# Antibody Fv variants against an Actinomadura DUF317 protein

The target is a DUF317 domain-containing protein from Actinomadura bangladeshensis, possibly a single domain of it.

Target sequence: MQADRTWVVPQGDPAAVMDAVLRTLAALNWKDVTRQGWTVHARTGSRLAFRLWGAYLAPGRRRFPVRTTVSVASSPSGPAVTMSVAGDEGWYAVRLPIVDRLLAEAATTLHTALENATIHTANDTGY

The site comprises a loop at Gln11–Asp13, the following helix, strands bearing Arg35 and Ser74, and the C-terminal tail. The binder is an antibody Fv.

Starting design: VH: DVQLQESGPGLVKPSQSLSLTCTVTGYSITKGGYWNWIRQFPGNELEWMGYIYYDGTTDYNPSLKSRISITRDTSKNQFFLQLNPVTTEDTATYYCARITSRPHGGNYWGQGTLVTVSA VL: DIKMTQSPSLMSASPGEKVTMTCSASSSVSSIYWYQQKPRSSPKPWIYLTSKLASGVPARFSGSGSGTSYSLTISSMEAEDAATYYCQQRWLNSRTFGAGTKLEIK

Predicted complex (target, then binder):
Amino acid sequence: MQADRTWVVPQGDPAAVMDAVLRTLAALNWKDVTRQGWTVHARTGSRLAFRLWGAYLAPGRRRFPVRTTVSVASSPSGPAVTMSVAGDEGWYAVRLPIVDRLLAEAATTLHTALENATIHTANDTGY
Amino acid sequence: DVQLQESGPGLVKPSQSLSLTCTVTGYSITKGGYWNWIRQFPGNELEWMGYIYYDGTTDYNPSLKSRISITRDTSKNQFFLQLNPVTTEDTATYYCARITSRPHGGNYWGQGTLVTVSA
Amino acid sequence: DIKMTQSPSLMSASPGEKVTMTCSASSSVSSIYWYQQKPRSSPKPWIYLTSKLASGVPARFSGSGSGTSYSLTISSMEAEDAATYYCQQRWLNSRTFGAGTKLEIK
Repeated sequence: MQADRTWVVPQGDPAAVMDAVLRTLAALNWKDVTRQGWTVHARTGSRLAFRLWGAYLAPGRRRFPVRTTVSVASSPSGPAVTMSVAGDEGWYAVRLPIVDRLLAEAATTLHTALENATIHTANDTGY
Repeated sequence: DVQLQESGPGLVKPSQSLSLTCTVTGYSITKGGYWNWIRQFPGNELEWMGYIYYDGTTDYNPSLKSRISITRDTSKNQFFLQLNPVTTEDTATYYCARITSRPHGGNYWGQGTLVTVSA
Repeated sequence: DIKMTQSPSLMSASPGEKVTMTCSASSSVSSIYWYQQKPRSSPKPWIYLTSKLASGVPARFSGSGSGTSYSLTISSMEAEDAATYYCQQRWLNSRTFGAGTKLEIK
């Protein structure tokens, strides 16, 4: 299961957009952040915690394992950001309606934060 | 105040290595930003050479990629340019700079240092 | 690789005159940056993201454009505006400058 989003930052700077992506992932406490050129990989949650408490208990739901790939590309309309979010459950990936909802919630949360941060690079007054 | 200052030899022989240091004061190079090398040729043409990002990752001008290396020493708050080998066409004023897209801050350039490549 | 062509290479203007210089890209870009450089000084950031003035830049300066065609305009020339102006594009790892427009006071 996977959720994809793409948006453009009009009149944005690709370097500033990538910086905003990395800062946003850090602010949302994403882990194992790696950058390869203009692509970033990260993950959050815990496979162990989710296995222990499951999707139907709050400790498990708060620790739902998710991985993301975020890429920045140039386009004439501005930098294009592509976000992919997928479950990071590993070897026990059972498809349940609550897991689909947890993935959708994680994707929406990350998308909203990334879009806000990247759009603001064009309007940011600095400090 | 954030300040950048270039240092290194002003004269280098062809086929040798050019090494420059940028010393940064007033801001940690690991806190944020892109730390760039830019050069200006005697005809005033500017060329972006590459950067080291605050996390230590680098990117280079494709025309220089086979000859350039940008590194840093975070304990001294310095970053470095290595260009090897050089030719007389590498004669230029070399600038280090922190470059952002923000109109109200975060952009700082050094004074520049002239490097002449001559037999 | 995106080549930036600035025109004219040299121009003069009298105090109070409107000044416009251009910067053309060999293929479409999303935004450009302008720098001002005076003799014996490093380039100074002047205009960001096509149209946003850097801190301390007088309001008589403006920038505009899109795609392959961009311009910097001074609504009323002042003596302190005499300098060389460079444009730059920032397309991922292609960060090329124009050759500059030298602006002199008459």

Heavy- and light-chain residues are prefixed H: and L: and numbered sequentially along each chain; unprefixed residues are the target's. All structures and binding outcomes here are predicted rather than measured.

## Round 1

H:p.Gly32Phe/H:p.His104Arg/L:p.Ser31Asn/L:p.Trp91Gly outperforms the starting design in silico and becomes the running best. In CDR-H1, H:Phe32 packs against Leu22 and Arg23, where glycine only grazed Arg23. H:Arg104 trades histidine's Thr125 contact for a hydrogen bond to the Gly126 backbone, and L:Asn31 bonds to the Gln11 backbone. These additions plausibly outweigh the loss of L:Trp91 packing on Ser74–Pro76, although none is tested alone.

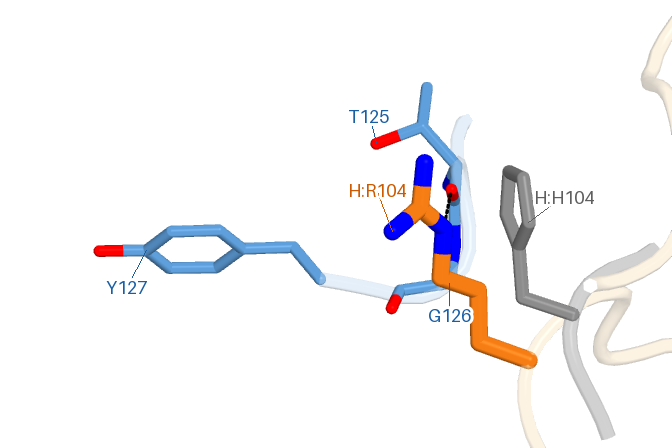
H:p.His104Arg beside Thr125, Gly126 and Tyr127, with the old side chain gray, the new one orange and target residues blue. Each close-up shows one of several predicted models, with close polar atoms joined by dashes; some don't hold up in repeat predictions, and the text doesn't count them.

## Round 2

H:p.Phe32Met/H:p.Tyr54Gly/L:p.Lys52Asn/L:p.Leu92Val is inferior to the running best by the score. H:Met32 still covers Leu22 and Arg23, and L:Val92 keeps leucine's packing on Pro14, Trp38, Ala73 and Ser74. The other mutations remove only marginal contacts. Elsewhere, H:Arg104 loses its hydrogen bond and L:Ser30 leaves Gln11, which may contribute, but no single cause stands out.

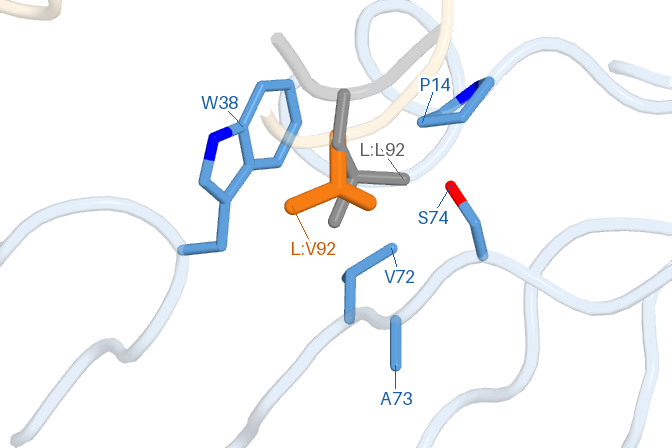
L:p.Leu92Val among Pro14, Trp38 and Val72–Ser74.

## Round 3

With H:p.Tyr34Pro/H:p.Tyr51Phe/H:p.Arg104Gly/L:p.Leu92Lys, predicted affinity is far lower, and no reliable binding mode emerges. Proline cannot reproduce the hydrogen bonds of H:Tyr34 to Arg35 and the Ala15 backbone, and glycine removes the side chain that reached Gly126. Lysine brings a charge to the largely nonpolar Pro14–Trp38 patch. Any of these could be responsible.

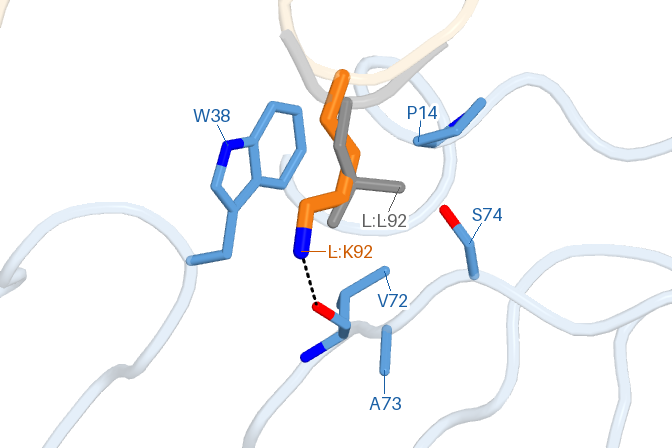
L:p.Leu92Lys with Pro14, Trp38 and Val72–Ser74.

## Round 4

H:p.Tyr54Gly/H:p.Thr57Asn is superior by the score, and both CDR-H2 mutations are carried forward. H:Asn57 packs against Arg35, which threonine only brushed, while H:Gly54 gives up a faint Leu22 contact. Salt bridges appear from H:Asp55 to Arg35 and from L:Arg95 to Asp13, though H:Tyr34 and H:Tyr53 lose Arg35. Glycine's flexibility may help the loop present its acid to that arginine, but the pair's effects cannot be separated.

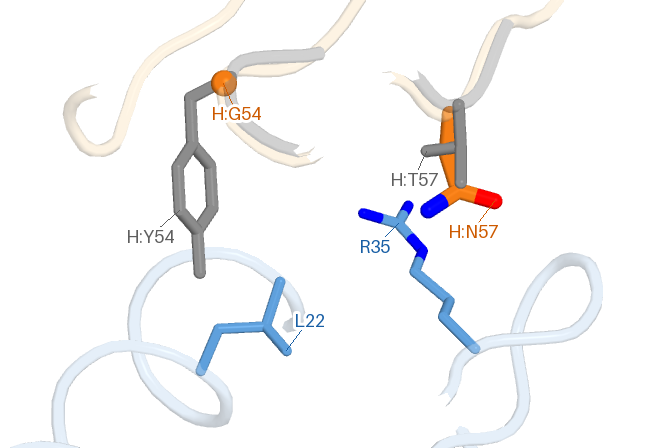
H:p.Thr57Asn/H:p.Tyr54Gly with Leu22 and Arg35.

## Round 5

H:p.Tyr53Asn/H:p.Arg102Lys/L:p.Leu49Trp/L:p.Leu92Val underperforms the running best by a wide margin in silico. H:Asn53 preserves the hydrogen bond to Asp19 but lacks the ring that lay against Asp19 and Leu22. H:Phe32 also leaves the helix, and the H:Asp55 salt bridge breaks. New contacts from H:Lys102 and L:Trp49 along the tail apparently fail to compensate.

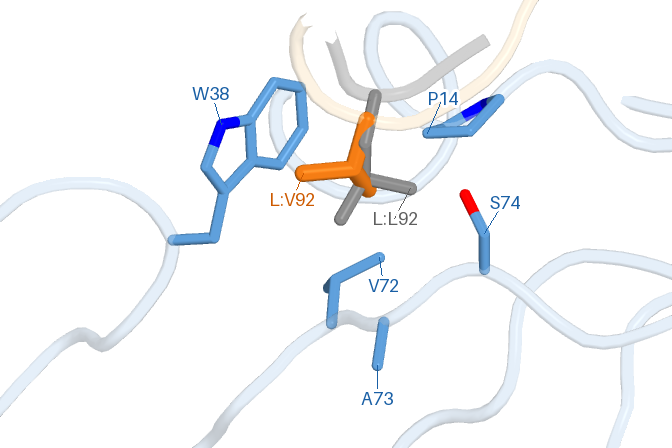
L:p.Leu92Val beside Pro14, Trp38 and Val72–Ser74.

## Round 6

Predicted affinity for H:p.Tyr34Val/H:p.Asp55Gln is much lower. Valine still touches Ala15 but has no hydroxyl to bond with its backbone, and neutral glutamine forfeits the Arg35 salt bridge. The Fv shifts, so that H:Asp59 pairs with Arg35 while H:Phe32 loses Leu22 and H:Tyr53 loses its Asp19 bond. One or both of the replaced side chains probably help hold the heavy chain in register.

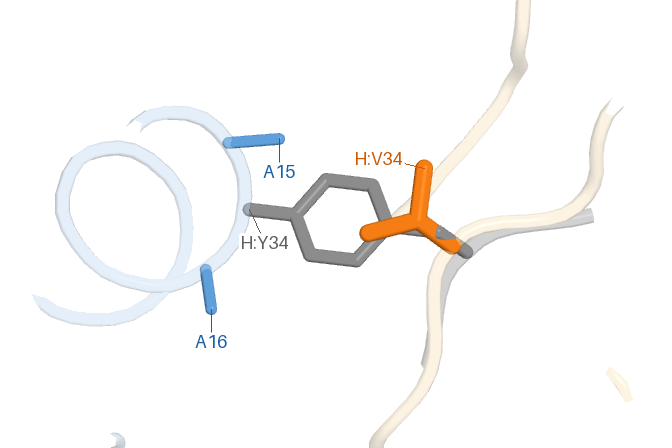
H:p.Tyr34Val near Ala15 and Ala16, with the old binder superposed on the new pose.

## Round 7

H:p.Tyr53Asp/L:p.Thr50Leu is far inferior by the score. H:Asp53 abandons Asp19 and Leu22 for a salt bridge with Arg35, from which H:Asp55 and H:Asn57 disengage. One ion pair thus replaces another at the expense of the aromatic packing, and an acid is presumably a poor neighbor for Asp19. L:Leu50 merely skims Gln11.

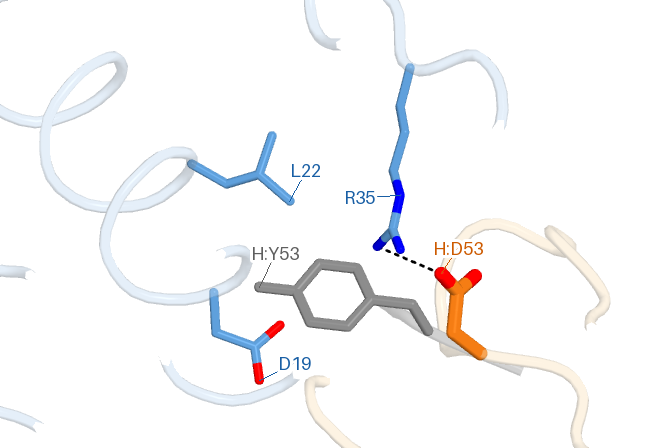
H:p.Tyr53Asp with Asp19, Leu22 and Arg35.

## Round 8

H:p.Tyr53His/H:p.Arg98Lys/L:p.Ser30Ala/L:p.Gly91Leu underperforms in silico. Like asparagine, histidine at H:53 bonds to Asp19 without packing on Leu22, suggesting that the bond alone is insufficient. H:Lys98 removes a positive charge from close to Arg23, which should be favorable. However, L:Ala30 loses Gln11, L:Leu91 scarcely reaches Ser74, and the salt bridge between L:Arg95 and Asp13 disappears.

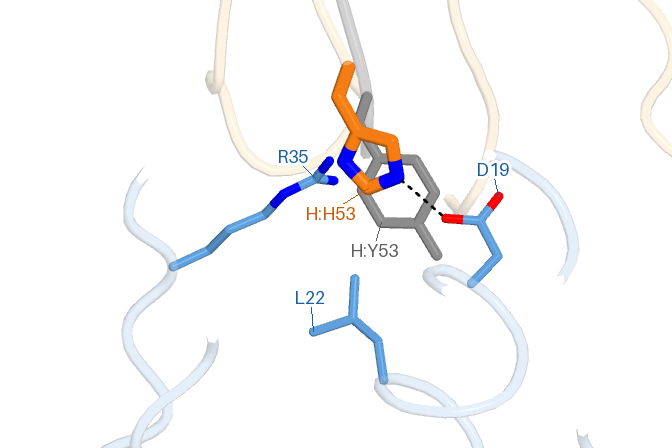
H:p.Tyr53His with Asp19, Leu22 and Arg35.

## Round 9

L:p.Ser30Arg/L:p.Tyr33Asn/L:p.Leu92Phe/L:p.Arg95Lys is comparable to the running best by the score and is not adopted. In CDR-L3, L:Phe92 keeps leucine's partners and extends to Val72 and Pro79. L:Arg30 swaps the Gln11 contact for Ser77 and Gly78, while neither L:Asn33 nor L:Lys95 engages Asp13. Either the gains offset the lost salt bridge or that bridge contributes little.

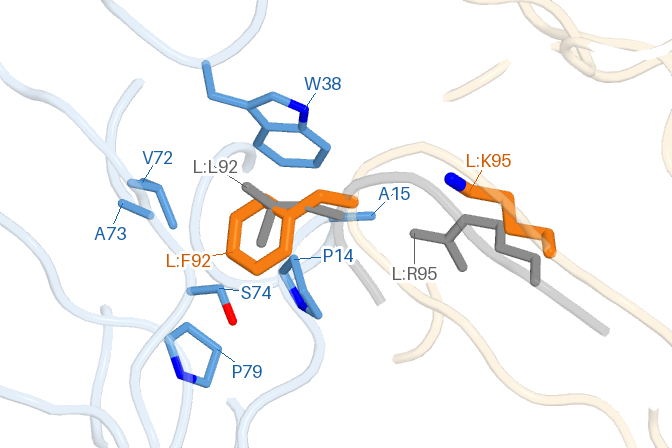
L:p.Leu92Phe/L:p.Arg95Lys with Pro14, Ala15, Trp38, Val72–Ser74 and Pro79.

## Round 10

For H:p.Asp59Pro/H:p.Ser101Phe/L:p.Asn31Asp/L:p.Tyr33Met, predicted affinity is far lower and the complex cannot be modelled with confidence. H:Ser101 in CDR-H3 hydrogen-bonds to Asp13; phenylalanine cannot, and may crowd it. L:Asp31 adds an acid near the same acidic loop. Those are plausible causes, although proline at H:59 could also distort the binder's backbone.

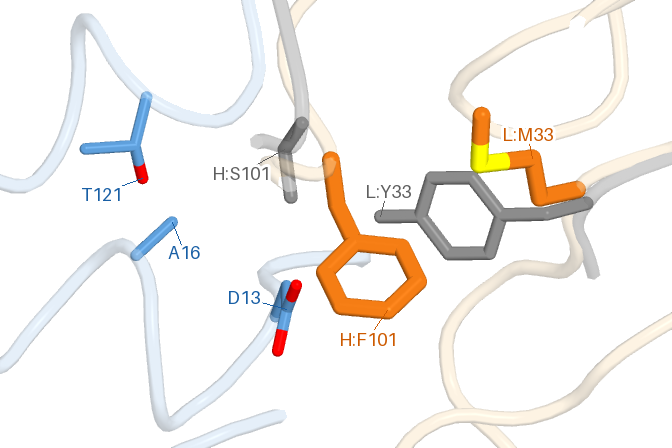
H:p.Ser101Phe/L:p.Tyr33Met with Asp13, Ala16 and Thr121, the variant superposed on the earlier design's pose.

## Round 11

H:p.Phe32Arg/H:p.Asp55Ser/H:p.Asn107Asp/L:p.Gly91Thr underperforms heavily in silico, with no dependable pose. Arginine replaces the ring covering Leu22 and would bring a like charge toward Arg23, while H:Ser55 cannot form the Arg35 salt bridge. These changes seem likelier causes than those at H:107 and L:91, which had little or no target contact.

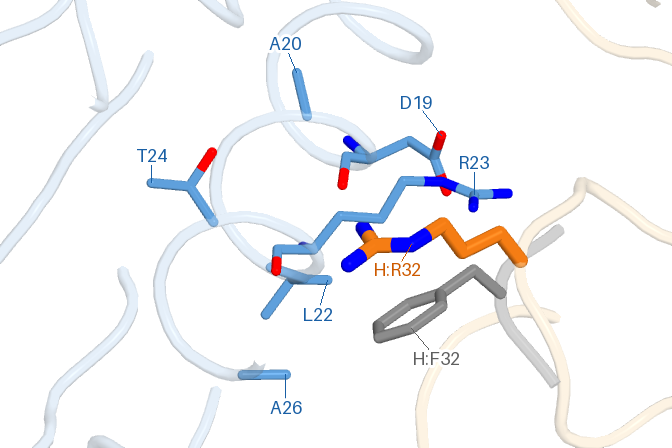
H:p.Phe32Arg near Asp19, Ala20, Leu22–Thr24 and Ala26, the variant superposed on the earlier design's pose.

## Round 12

H:p.Tyr51Phe/H:p.Arg102Asn/L:p.Ser30Asp/L:p.Arg90Asn is greatly inferior by the score, and its placement on the target is uncertain. L:Asn90 cannot maintain arginine's salt bridge with Asp13, and L:Asp30 introduces negative charge where serine met Gln11. The shorter H:Asn102 may also fall short of Gly126. Reduced charge complementarity around Asp13 is a reasonable but unproven explanation.

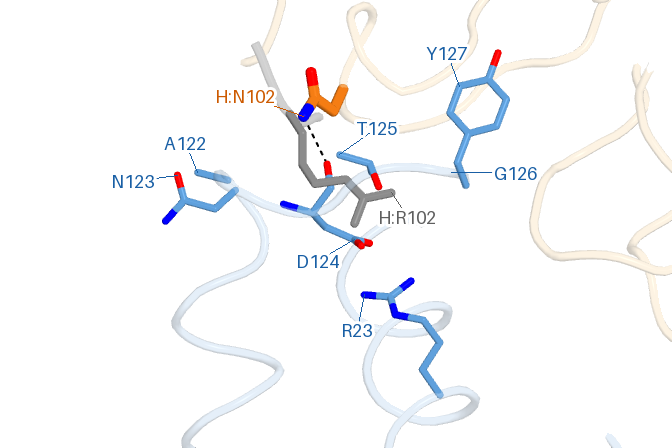
H:p.Arg102Asn with Arg23 and Ala122–Tyr127.

## Round 13

L:p.Lys52Asn/L:p.Leu92Phe leaves predicted affinity essentially unchanged, so the running best stands. L:Asn52 drops lysine's contact with Asp124, phenylalanine again reaches Val72 and Pro79, and H:Arg102 gains a salt bridge with Asp19. Together with round 9, this suggests that L:92 accommodates an aromatic ring without clear benefit.

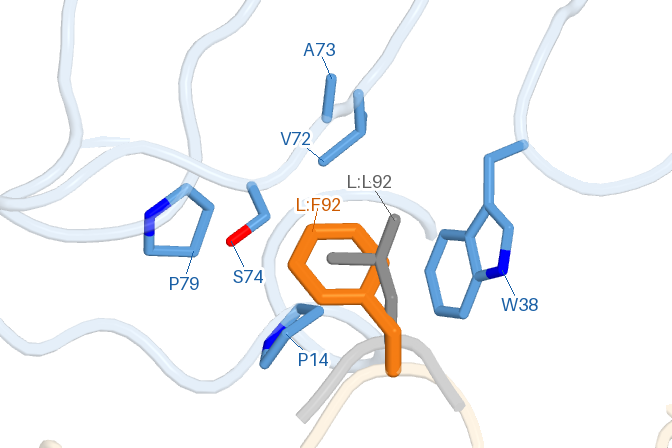
L:p.Leu92Phe among Pro14, Trp38, Val72–Ser74 and Pro79.

## Round 14

H:p.Tyr51Asp/H:p.Tyr53Val/L:p.Tyr33Trp/L:p.Lys52Arg has a much lower predicted affinity and yields no credible complex. H:Val53 offers neither the hydroxyl for Asp19 nor the ring for Leu22. H:Asp51 places a charge near Trp38, and L:Trp33 adds bulk beside Asp13, whereas L:Arg52 conserves the charge facing Asp124. The loss of H:Tyr53 is a likely contributor, given the earlier replacements.

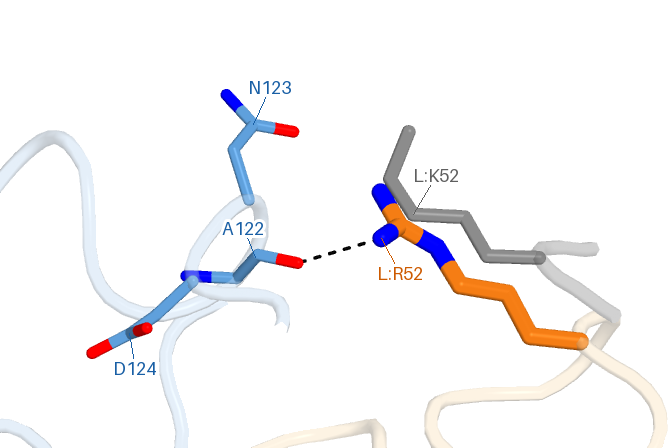
L:p.Lys52Arg beside Ala122, Asn123 and Asp124.

## Overall best design and target preferences

The overall best is the round 4 design, H:p.Gly32Phe/H:p.Tyr54Gly/H:p.Thr57Asn/H:p.His104Arg/L:p.Ser31Asn/L:p.Trp91Gly. It far outperforms the starting design in silico, with a moderately confident predicted interface.

Final design: VH: DVQLQESGPGLVKPSQSLSLTCTVTGYSITKFGYWNWIRQFPGNELEWMGYIYGDGNTDYNPSLKSRISITRDTSKNQFFLQLNPVTTEDTATYYCARITSRPRGGNYWGQGTLVTVSA VL: DIKMTQSPSLMSASPGEKVTMTCSASSSVSNIYWYQQKPRSSPKPWIYLTSKLASGVPARFSGSGSGTSYSLTISSMEAEDAATYYCQQRGLNSRTFGAGTKLEIK

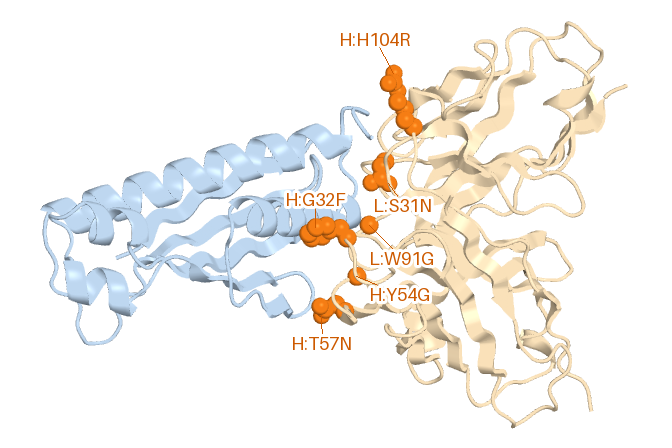
The final complex, with the target pale blue, the binder pale orange and side chains that differ from the start as orange spheres.

Because mutations always come in groups, individual preferences are inferences. Along the helix, the predictions favor aromatic side chains: H:Phe32 over Leu22 and Arg23, H:Tyr34 bonding to the Ala15 backbone, and H:Tyr53 combining an Asp19 hydrogen bond with Leu22 packing. Every variant replacing one of these ranks lower.

At the charged positions, the predictions favor an acid at H:55 for Arg35, with H:Asn57 alongside and glycine at H:54. Asp13 is best served by the small donor H:Ser101 and the basic L:Arg90, while L:Arg95 appears more negotiable. The Pro14–Trp38 patch suits leucine or phenylalanine at L:92; variants with valine or lysine there fare worse. Extra tail contacts bring no evident advantage.

The predictions argue against acids near Asp13 or Asp19, arginine facing Arg23, bulk at H:101, and giving up aromatic packing on the helix for a polar contact alone.